# Recognizing an acidic surface on a bacterial phosphatase domain

A surface that mixes carboxylates with proline-rich loops poses two problems at once. Its charged groups and exposed backbone need polar partners to replace the water they lose on binding, while its nonpolar patches need close packing. The target here, a bacterial phosphotyrosine protein phosphatase I domain-containing protein, presents such a surface to a helical minibinder of 92 residues. All structures and outcomes below are computed predictions, plausible but untested by experiment.

Target sequence: MTQPQQPPAFVTEPPRAVLFLGVHNSARSQMAEGLARALAPSDTRLWSAGTQPGKVHPLAIEVMREAGVDISSQRSKALEVVPWRDADTVVTLCGEAEETCPQLATAVRRIHWPLPNPAAAPEAEAGATFREVRDEIRWRVSSLWPRGD

Starting binder sequence: SENLSLEELMRLFLEEFREYLKKHGVKPEVLEALEKIMREFNGNPKEELDRLLEAMRKSKEFARYYYIAAFRFRRRHRRFREFYYRWVYYRQ

Predicted structure:
């Protein structure tokens, strides 16, 4: 399920400090961090974290490289080791009914992007599913910093 | 088309999901569960979506394919995506 995008900038300033938060910080939130670094203004502070950190998924690295974004130096990490209290926007990336989305008690802007976990896809479709989720994340990340053309 | 009703979109999704399950050779009881849901569809997309979500909770194999098929369908069909978000997210 896709959450509504942020309203047009006429009501809010573009985010300057964004946390991408997931469960394992292995795929969806890692790809979101990488895409945001490529798309956001250079002075934007960006992090990703998980409530149960694991390892960055090799297919996330691979499909991001195909898109021209190198996330090979990114690491899966716990919420406690990133300065999440500095964020003005928290984006949660998690699946549908069975996956518990992390909740963070904060006064900041909260956005939820319900996305399937591509690591759970059937093996024969793993690469395709990672690419589809990457492309959906790219579209949503780009909406955080709208352009005037 | 962009003018399909939510009922028509639900029927289209169910057909695409059935073909997806057949393509992957799922256990017969998984395909039978979906076919029962399709036969019982009374034209109310909200009730049908609730049946799909219940089946997803009862079977990991159903859920595994459902998450992907529903995601792909929502990416292609904006009206279905908006309906799905409102019904699934704001009720759960």
């Amino acid at each position: 399920m896709t959450q509504p995008q942020q309203p047009p900038a006429f009501v809010t300033e573009p985010p300057r400090a964004v946390l991408f938060l997931g469960v394992h910080n292995s795929a969806r939130s890692q790809m979101a961090e990488g895409l945001a670094r490529a798309l956001a203004p250079s002075d934007t502070r960006l992090w990703s974290a998980g409530t149960q950190p694991g390892k960055v998924h090799p297919l996330a690295i691979e499909v991001m490289r195909e898109a021209g974004v190198d996330i090979s130096s990114q690491r899966s990490k716990a919420l406690e080791v990133v300065p999440w209290r500095d964020a003005d926007t928290v984006v949660t990336l998690c699946g549908e009914a069975e996956e518990t989305c992390p909740q963070l008690a904060t006064a900041v802007r909260r956005i939820h992007w319900p996305l399937p976990n591509p690591a759970a896809a059937p093996e024969a479709e793993a690469g395709a599913t990672f690419r589809e989720v990457r492309d959906e994340i790219r579209w949503r990340v780009s909406s955080l910093w709208p352009r005037g053309d | 088309s962009e003018n399909l009703s939510l009922e028509e979109l639900m029927r289209l999704f169910l057909e695409e999901f059935r073909e997806y399950l057949k393509k992957h050779g799922v256990k017969p009881e998984v395909l039978e569960a979906l076919e029962k849901i399709m036969r019982e569809f009374n034209g109310n997309p909200k009730e049908e979506l609730d049946r799909l979500l219940e089946a997803m909770r009862k079977s990991k194999e159903f859920a595994r394919y459902y998450y992907i098929a529903a995601f792909r369908f929502r990416r292609r069909h904006r009206r279905f995506r908006e309906f799905y978000y409102r019904w699934v997210y704001y009720r759960q």

The site includes a target helix bearing Glu125, Glu132, Glu136, Trp139 and Arg140, a loop from Gly95 to Glu98, and a stretch from His112 to Pro122. The binder meets it mainly with helices 4 and 5, while helix 1 reaches target Glu125. Each step applies its swaps to the best design so far, and they carry forward only if the prediction improves.

## The central face of helix 4

The first step changes phenylalanine 71 to tryptophan and arginine 86 to isoleucine, for a large loss in predicted affinity. Binder Phe71 lies against target Pro116, Glu132, Val133 and Glu136. Tryptophan keeps these neighbors and adds a hydrogen bond to Glu136, but binder Arg72 stops packing against Glu132. Position 86 makes no lasting contact in either form. The larger ring may fit poorly, though the second swap could contribute.

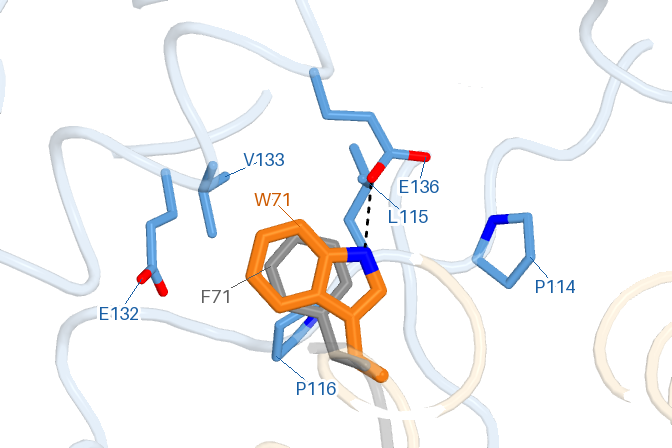
Phenylalanine 71 to tryptophan, with the old side chain gray, the new one orange, and target residues including Pro116, Glu132, Val133 and Glu136 blue. These views use one predicted model apiece and draw its polar contacts as dashes; the description keeps to bonds found in a majority of the models.

Changing tyrosine 67 to lysine and phenylalanine 71 to isoleucine is modelled as strongly affinity-lowering. One lost ring covered target Glu96 and Glu98, and the other sat between target Pro116 and Val133. The variant cannot be placed reliably on the target, so its contacts offer no explanation.

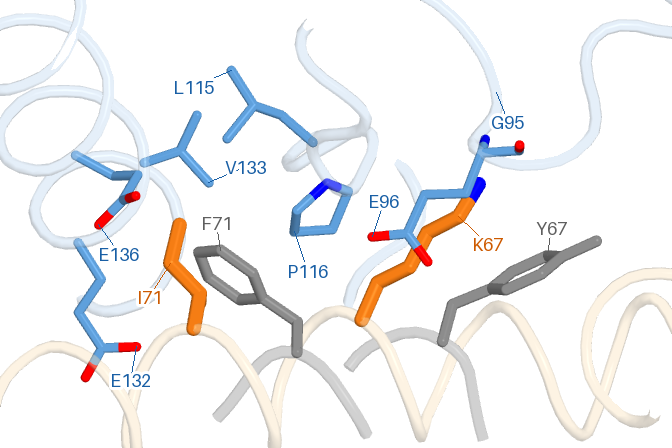
Tyrosine 67 to lysine and phenylalanine 71 to isoleucine, with target Glu96, Pro116, Val133 and Glu136.

## Helix 5 and its neighbors

Applied to this binder, tyrosine 84 to aspartate with tyrosine 89 to phenylalanine is predicted to be neutral for binding. Position 84 trades a hydrogen bond to target Glu96 for a like charge beside it, position 89 leaves target His112, and the binder shifts. Neither tyrosine seems essential in this setting.

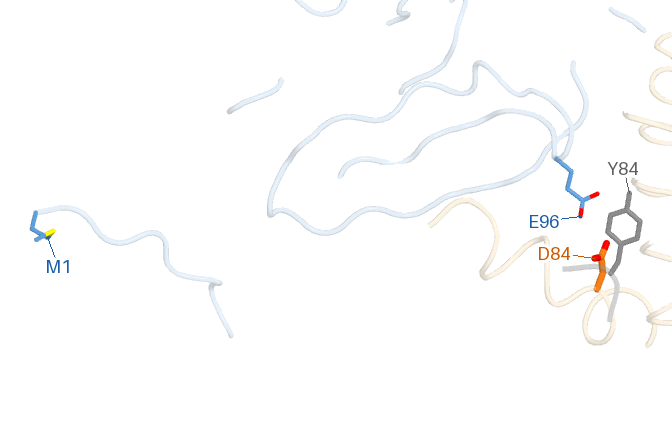
Tyrosine 84 to aspartate, with target Glu96.

Relative to the best design so far, still the starting one, arginine 74 to tyrosine with arginine 81 to tyrosine leaves the modelled interaction about as strong. Position 74 loses its salt bridge to target Glu96. Position 81 leaves target Trp139 to touch Pro4 and hydrogen-bond to Arg140, while binder Arg78 pairs with target Glu136. The gains may offset the losses.

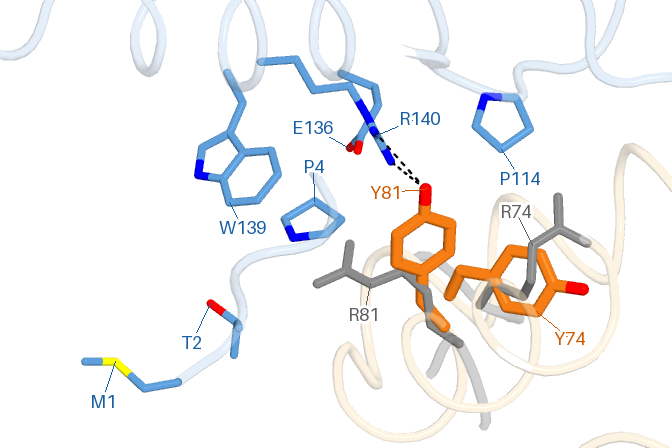
Arginine 74 to tyrosine and arginine 81 to tyrosine, with target Pro4, Glu136, Trp139 and Arg140.

With tyrosine 85 to glutamate and tyrosine 89 to phenylalanine in place, the binder is predicted to outbind the best design so far. Where Tyr85 rested on target Pro4, Glu85 lies against target Pro114 and forms a salt bridge with Arg140. Binder Phe89 spreads from target His112 onto Gly95, Glu96 and Pro114. An acid can plausibly suit this acidic surface because it finds a local positive charge. Both swaps carry forward, and their shares of the gain cannot be separated.

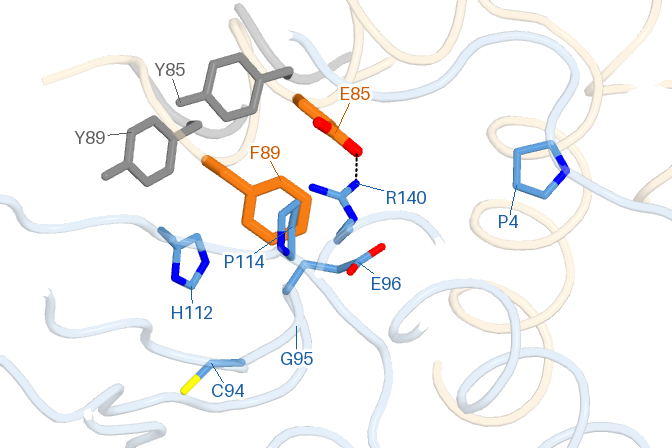
Tyrosine 85 to glutamate and tyrosine 89 to phenylalanine, with target Glu96, His112, Pro114 and Arg140.

Swapping tyrosine 67 to phenylalanine and tyrosine 90 to arginine gives parity in predicted affinity. Either ring at 67 covers target Glu96 and Ala97, so the hydroxyl seems dispensable. Position 90 gives up its hold on target His112, including a backbone hydrogen bond, at no evident net cost.

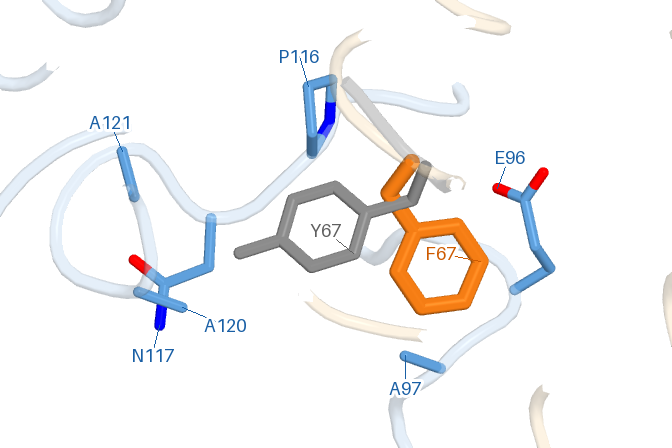
Tyrosine 67 to phenylalanine, with target Glu96, Ala97 and Pro116.

The variant with arginine 78 to glutamine and arginine 81 to glutamine is computed to be affinity-lowering. In the best design so far, Arg81 pairs with target Glu136 and lies against Trp139, while Arg78 touches target Gln6. The glutamines retain only a glancing contact with target Arg140. The lost salt bridge is a likely cause, since a shorter, neutral amide cannot replace it.

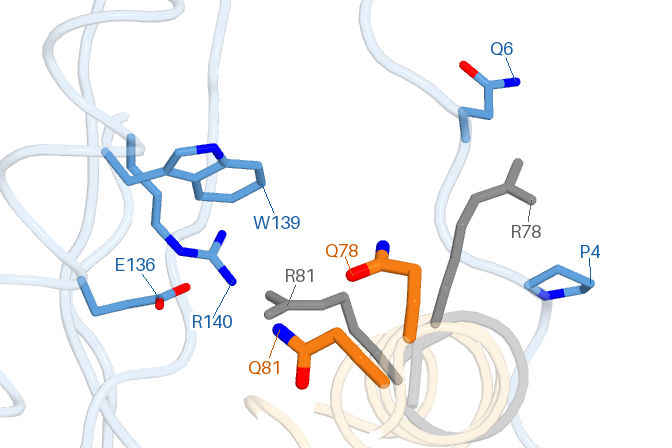
Arginine 78 to glutamine and arginine 81 to glutamine, with target Gln6, Glu136, Trp139 and Arg140.

Together, arginine 76 to glutamine, arginine 78 to lysine and glutamate 85 to lysine are predicted to be highly detrimental to binding. The first two swaps remove contacts with the target's N-terminal tail. Position 85 loses target Pro114 and Arg140, and binder Phe89 withdraws from target Gly95 and His112. Reversing the charge that faces Arg140 is the most plausible reason.

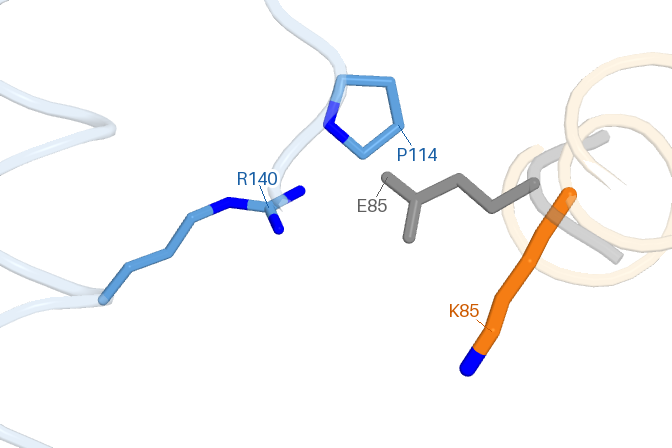
Glutamate 85 to lysine, with target Pro114 and Arg140.

## Around the target's Glu96 loop

Against the best design so far, arginine 74 to phenylalanine with phenylalanine 89 to tyrosine makes the modelled interaction much weaker. Position 74 loses its salt bridge to target Glu96, position 89 leaves target Gly95, and binder Tyr90 loses its hydrogen bond to the target His112 backbone. Losing that salt bridge was tolerated earlier, so it does not alone explain the size of the drop.

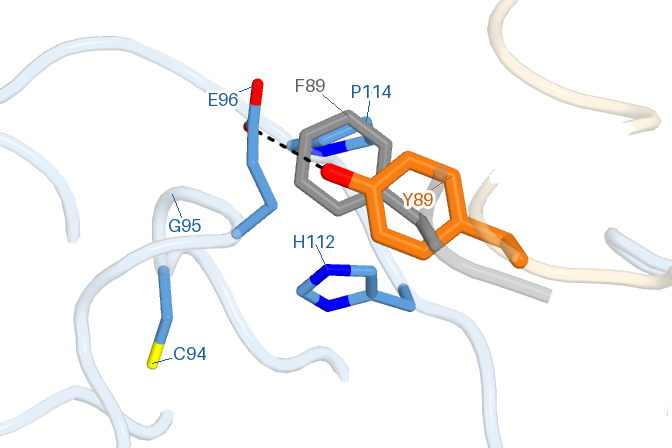
Phenylalanine 89 to tyrosine, with target Gly95, Glu96, His112 and Pro114.

Carrying tyrosine 67 to glutamate and phenylalanine 89 to tyrosine, the binder is expected to outbind the best design so far. Whereas Tyr67 only lay against the target loop, Glu67 hydrogen-bonds to its backbone at Glu96 and Ala97. Backbone amides can donate to a carboxylate even in an acidic loop, which may explain the gain. The binder also repositions: Tyr89 merely grazes target Gln5, Tyr84 reaches target Pro114, and Arg74 gives up its salt bridge. Both swaps are kept, returning position 89 to its starting residue.

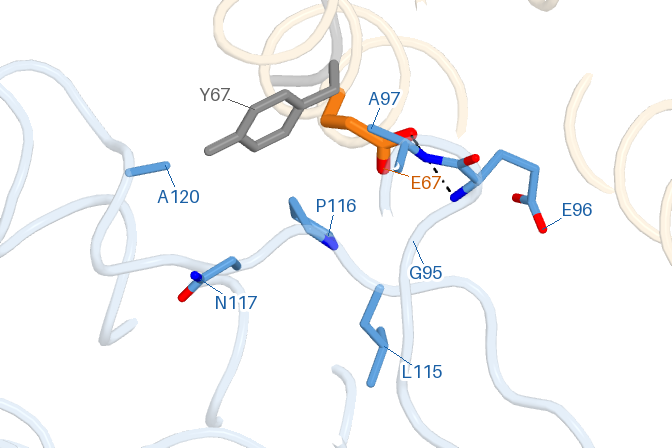
Tyrosine 67 to glutamate, with target Gly95, Glu96, Ala97 and Pro116.

The step from methionine 56 to phenylalanine and tyrosine 84 to phenylalanine brings a loss in predicted affinity. Phe56, on helix 3, touches target Glu96 as well as Ala97. However, Phe84 cannot hydrogen-bond to Glu96, and binder Arg74 loses a bond to the target Pro114 backbone. Because replacing Tyr84 was tolerated earlier, the bulk at 56 or the changed setting may also matter.

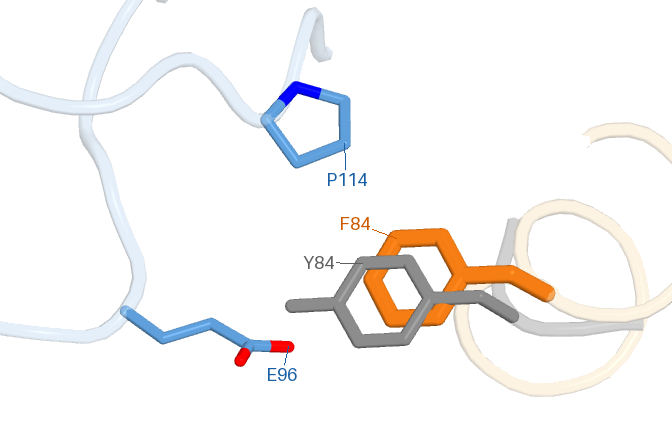
Tyrosine 84 to phenylalanine, with target Glu96 and Pro114.

Combining arginine 57 to histidine with isoleucine 68 to methionine is modelled as affinity-preserving. Neither residue at 57 engages the target. Met68 extends from target Ala121 to Pro116 and Ala120, but the cost of ordering a flexible chain may cancel the wider packing.

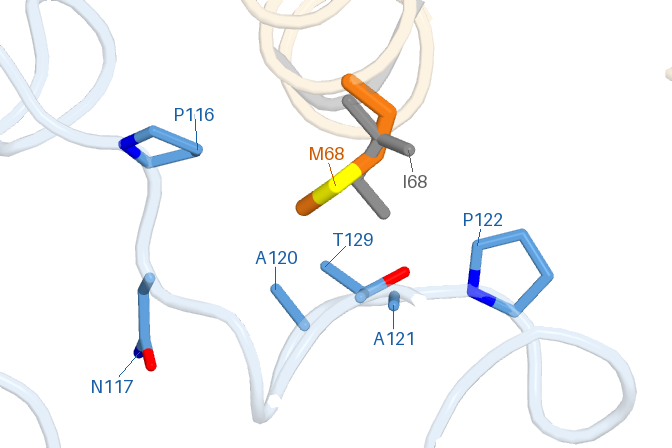
Isoleucine 68 to methionine, with target Pro116, Ala120 and Ala121.

## Along the target helix

Applied together, leucine 53 to asparagine and arginine 81 to leucine are predicted to harm binding. Position 53 loses a faint contact with target Glu96, and position 81 exchanges its salt bridge to target Glu136 for packing against Pro4. The binder shifts, and new contacts elsewhere apparently fail to compensate.

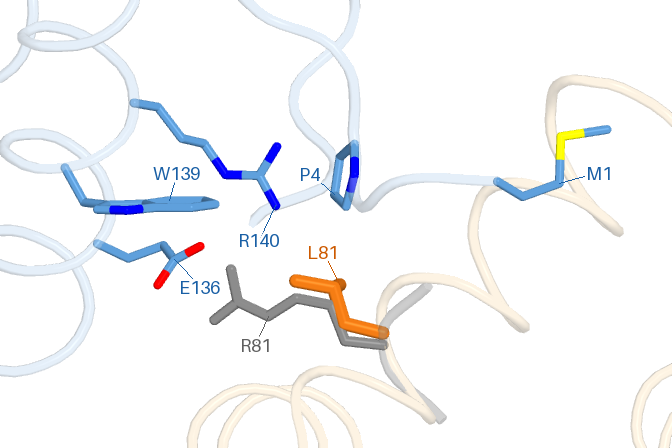
Arginine 81 to leucine, with target Pro4, Glu136 and Arg140.

Compared with the best design so far, histidine 24 to leucine with arginine 81 to tryptophan weakens the computed interaction. Leu24 stays against target Pro122 but cannot hydrogen-bond to Glu125. Trp81 covers target Glu136 and Arg140 without forming an ion pair. Each swap removes a carboxylate's partner, a plausible cost even though binder Arg78 now pairs with Glu136.

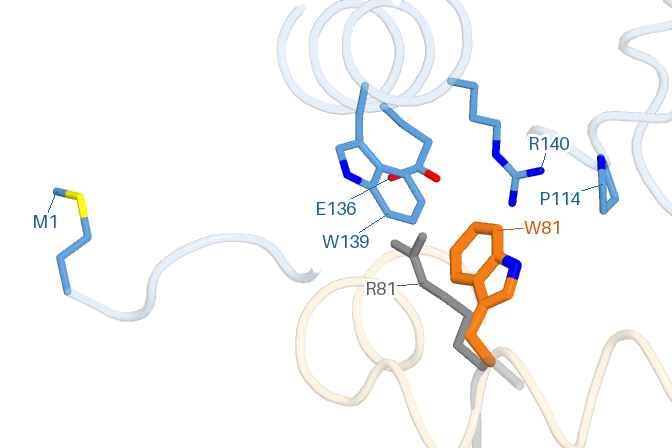
Arginine 81 to tryptophan, with target Glu136, Trp139 and Arg140.

## Where helices 3 and 4 meet the loop

With methionine 56 to valine and arginine 78 to lysine, the binder is predicted to match the best design so far. Position 56 moves from target Ala97 to Glu96, and position 78 loses only a fleeting contact with target Thr2. As the binder resettles, Lys23 pairs with target Glu125 while Tyr84 leaves target Pro114, apparently an even exchange overall.

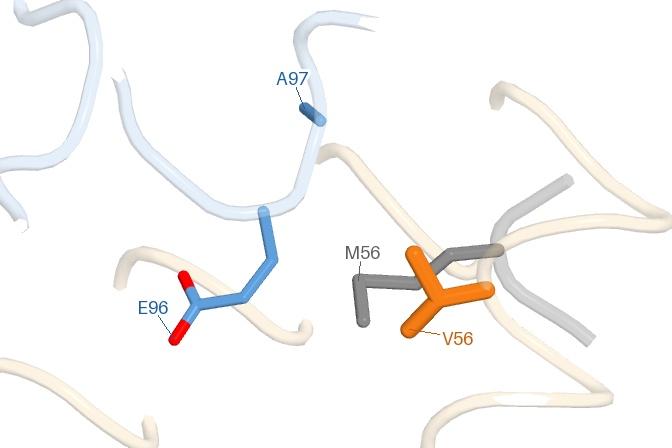
Methionine 56 to valine, with target Glu96 and Ala97.

Changing methionine 38 to lysine, methionine 56 to alanine and arginine 57 to lysine yields a gain in predicted affinity. Positions 38 and 57 have no lasting target contact before or after, and Ala56 only brushes target Ala97, where methionine packed. Elsewhere, binder Leu53 settles onto target Glu96 and Ala97, and binder Lys23 forms a salt bridge with target Glu125. The smaller residue may let helix 3 sit better, though its effect is not isolated. All three swaps carry forward.

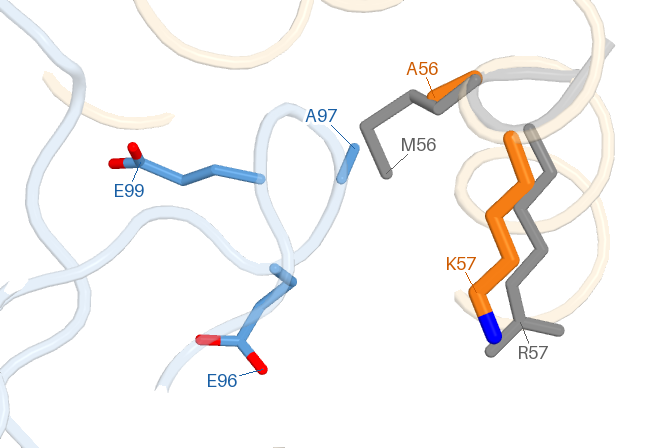
Methionine 56 to alanine and arginine 57 to lysine, with target Glu96, Ala97 and Glu99.

The variant with arginine 64 to asparagine, glutamate 67 to arginine and glutamate 82 to tyrosine is computed to preserve affinity. Position 64 loses its hydrogen bond to the target Ala120 backbone, and position 82 stays clear of the target. Arg67, despite its opposite charge, still bonds to the backbone of target Glu96 and Ala97, and binder Arg74 regains its salt bridge. Backbone bonding may therefore matter more than charge at 67.

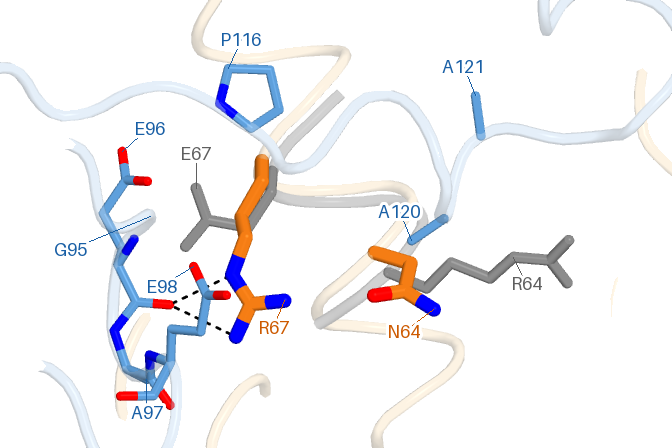
Arginine 64 to asparagine and glutamate 67 to arginine, with target Glu96, Ala97, Glu98 and Ala120.

Relative to the best design so far, glutamate 67 to tyrosine with valine 88 to phenylalanine makes the predicted interaction far weaker. Tyr67 touches target Glu96 and Ala97 without bonding to their backbone, while Phe88 adds target Gly95 to valine's contacts with Glu96 and Pro114. The binder moves, separating Lys23 from target Glu125 and Leu53 from target Ala97. Lost hydrogen bonds and added bulk may both contribute.

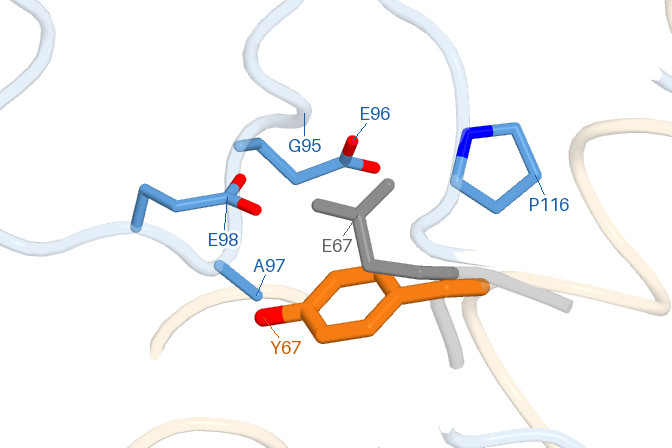
Glutamate 67 to tyrosine, with target Gly95, Glu96, Ala97 and Pro116.

## The interface as a whole

The best design overall differs from the start by Lys38, Ala56, Lys57, Glu67 and Glu85. It is predicted to bind far better, and its interface is modelled with confidence.

Final binder sequence: SENLSLEELMRLFLEEFREYLKKHGVKPEVLEALEKIKREFNGNPKEELDRLLEAAKKSKEFARYYEIAAFRFRRRHRRFREFYERWVYYRQ

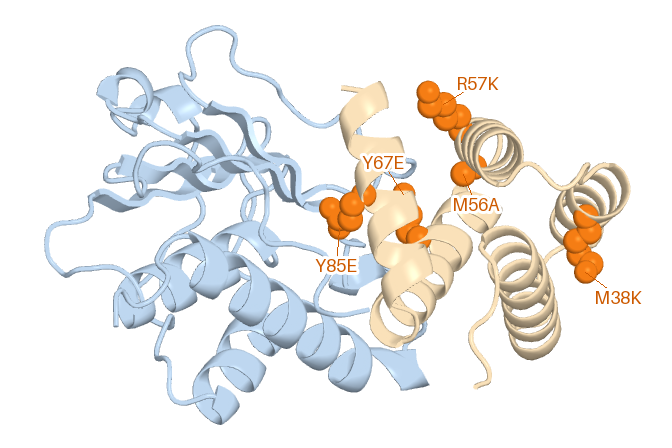
The whole final complex, with the target pale blue, the binder pale orange and side chains that differ from the start as orange spheres.

The predictions favor phenylalanine at binder position 71, seated between target Pro116 and the target helix, with polar partners around it. Binder Tyr20, Lys23, His24, Arg72 and Arg75 meet the row of target Glu125, Glu132 and Glu136. Position 85 favors glutamate facing target Arg140. Position 67 favors a side chain that hydrogen-bonds to the backbone of target Glu96 and Ala97, as glutamate and arginine both do. A small residue at 56 appears to suit packing by Leu53 against the same loop. Arginine is also preferred at 81 once Glu85 is present, although its salt bridge is not a steady feature of the final model.

Because the swaps come in groups, these preferences remain inferences. The predictions argue against replacing Phe71, placing a positive charge at 85, adding large rings at 56 or 88, and trading the polar contacts at 24, 67 or 81 for packing alone.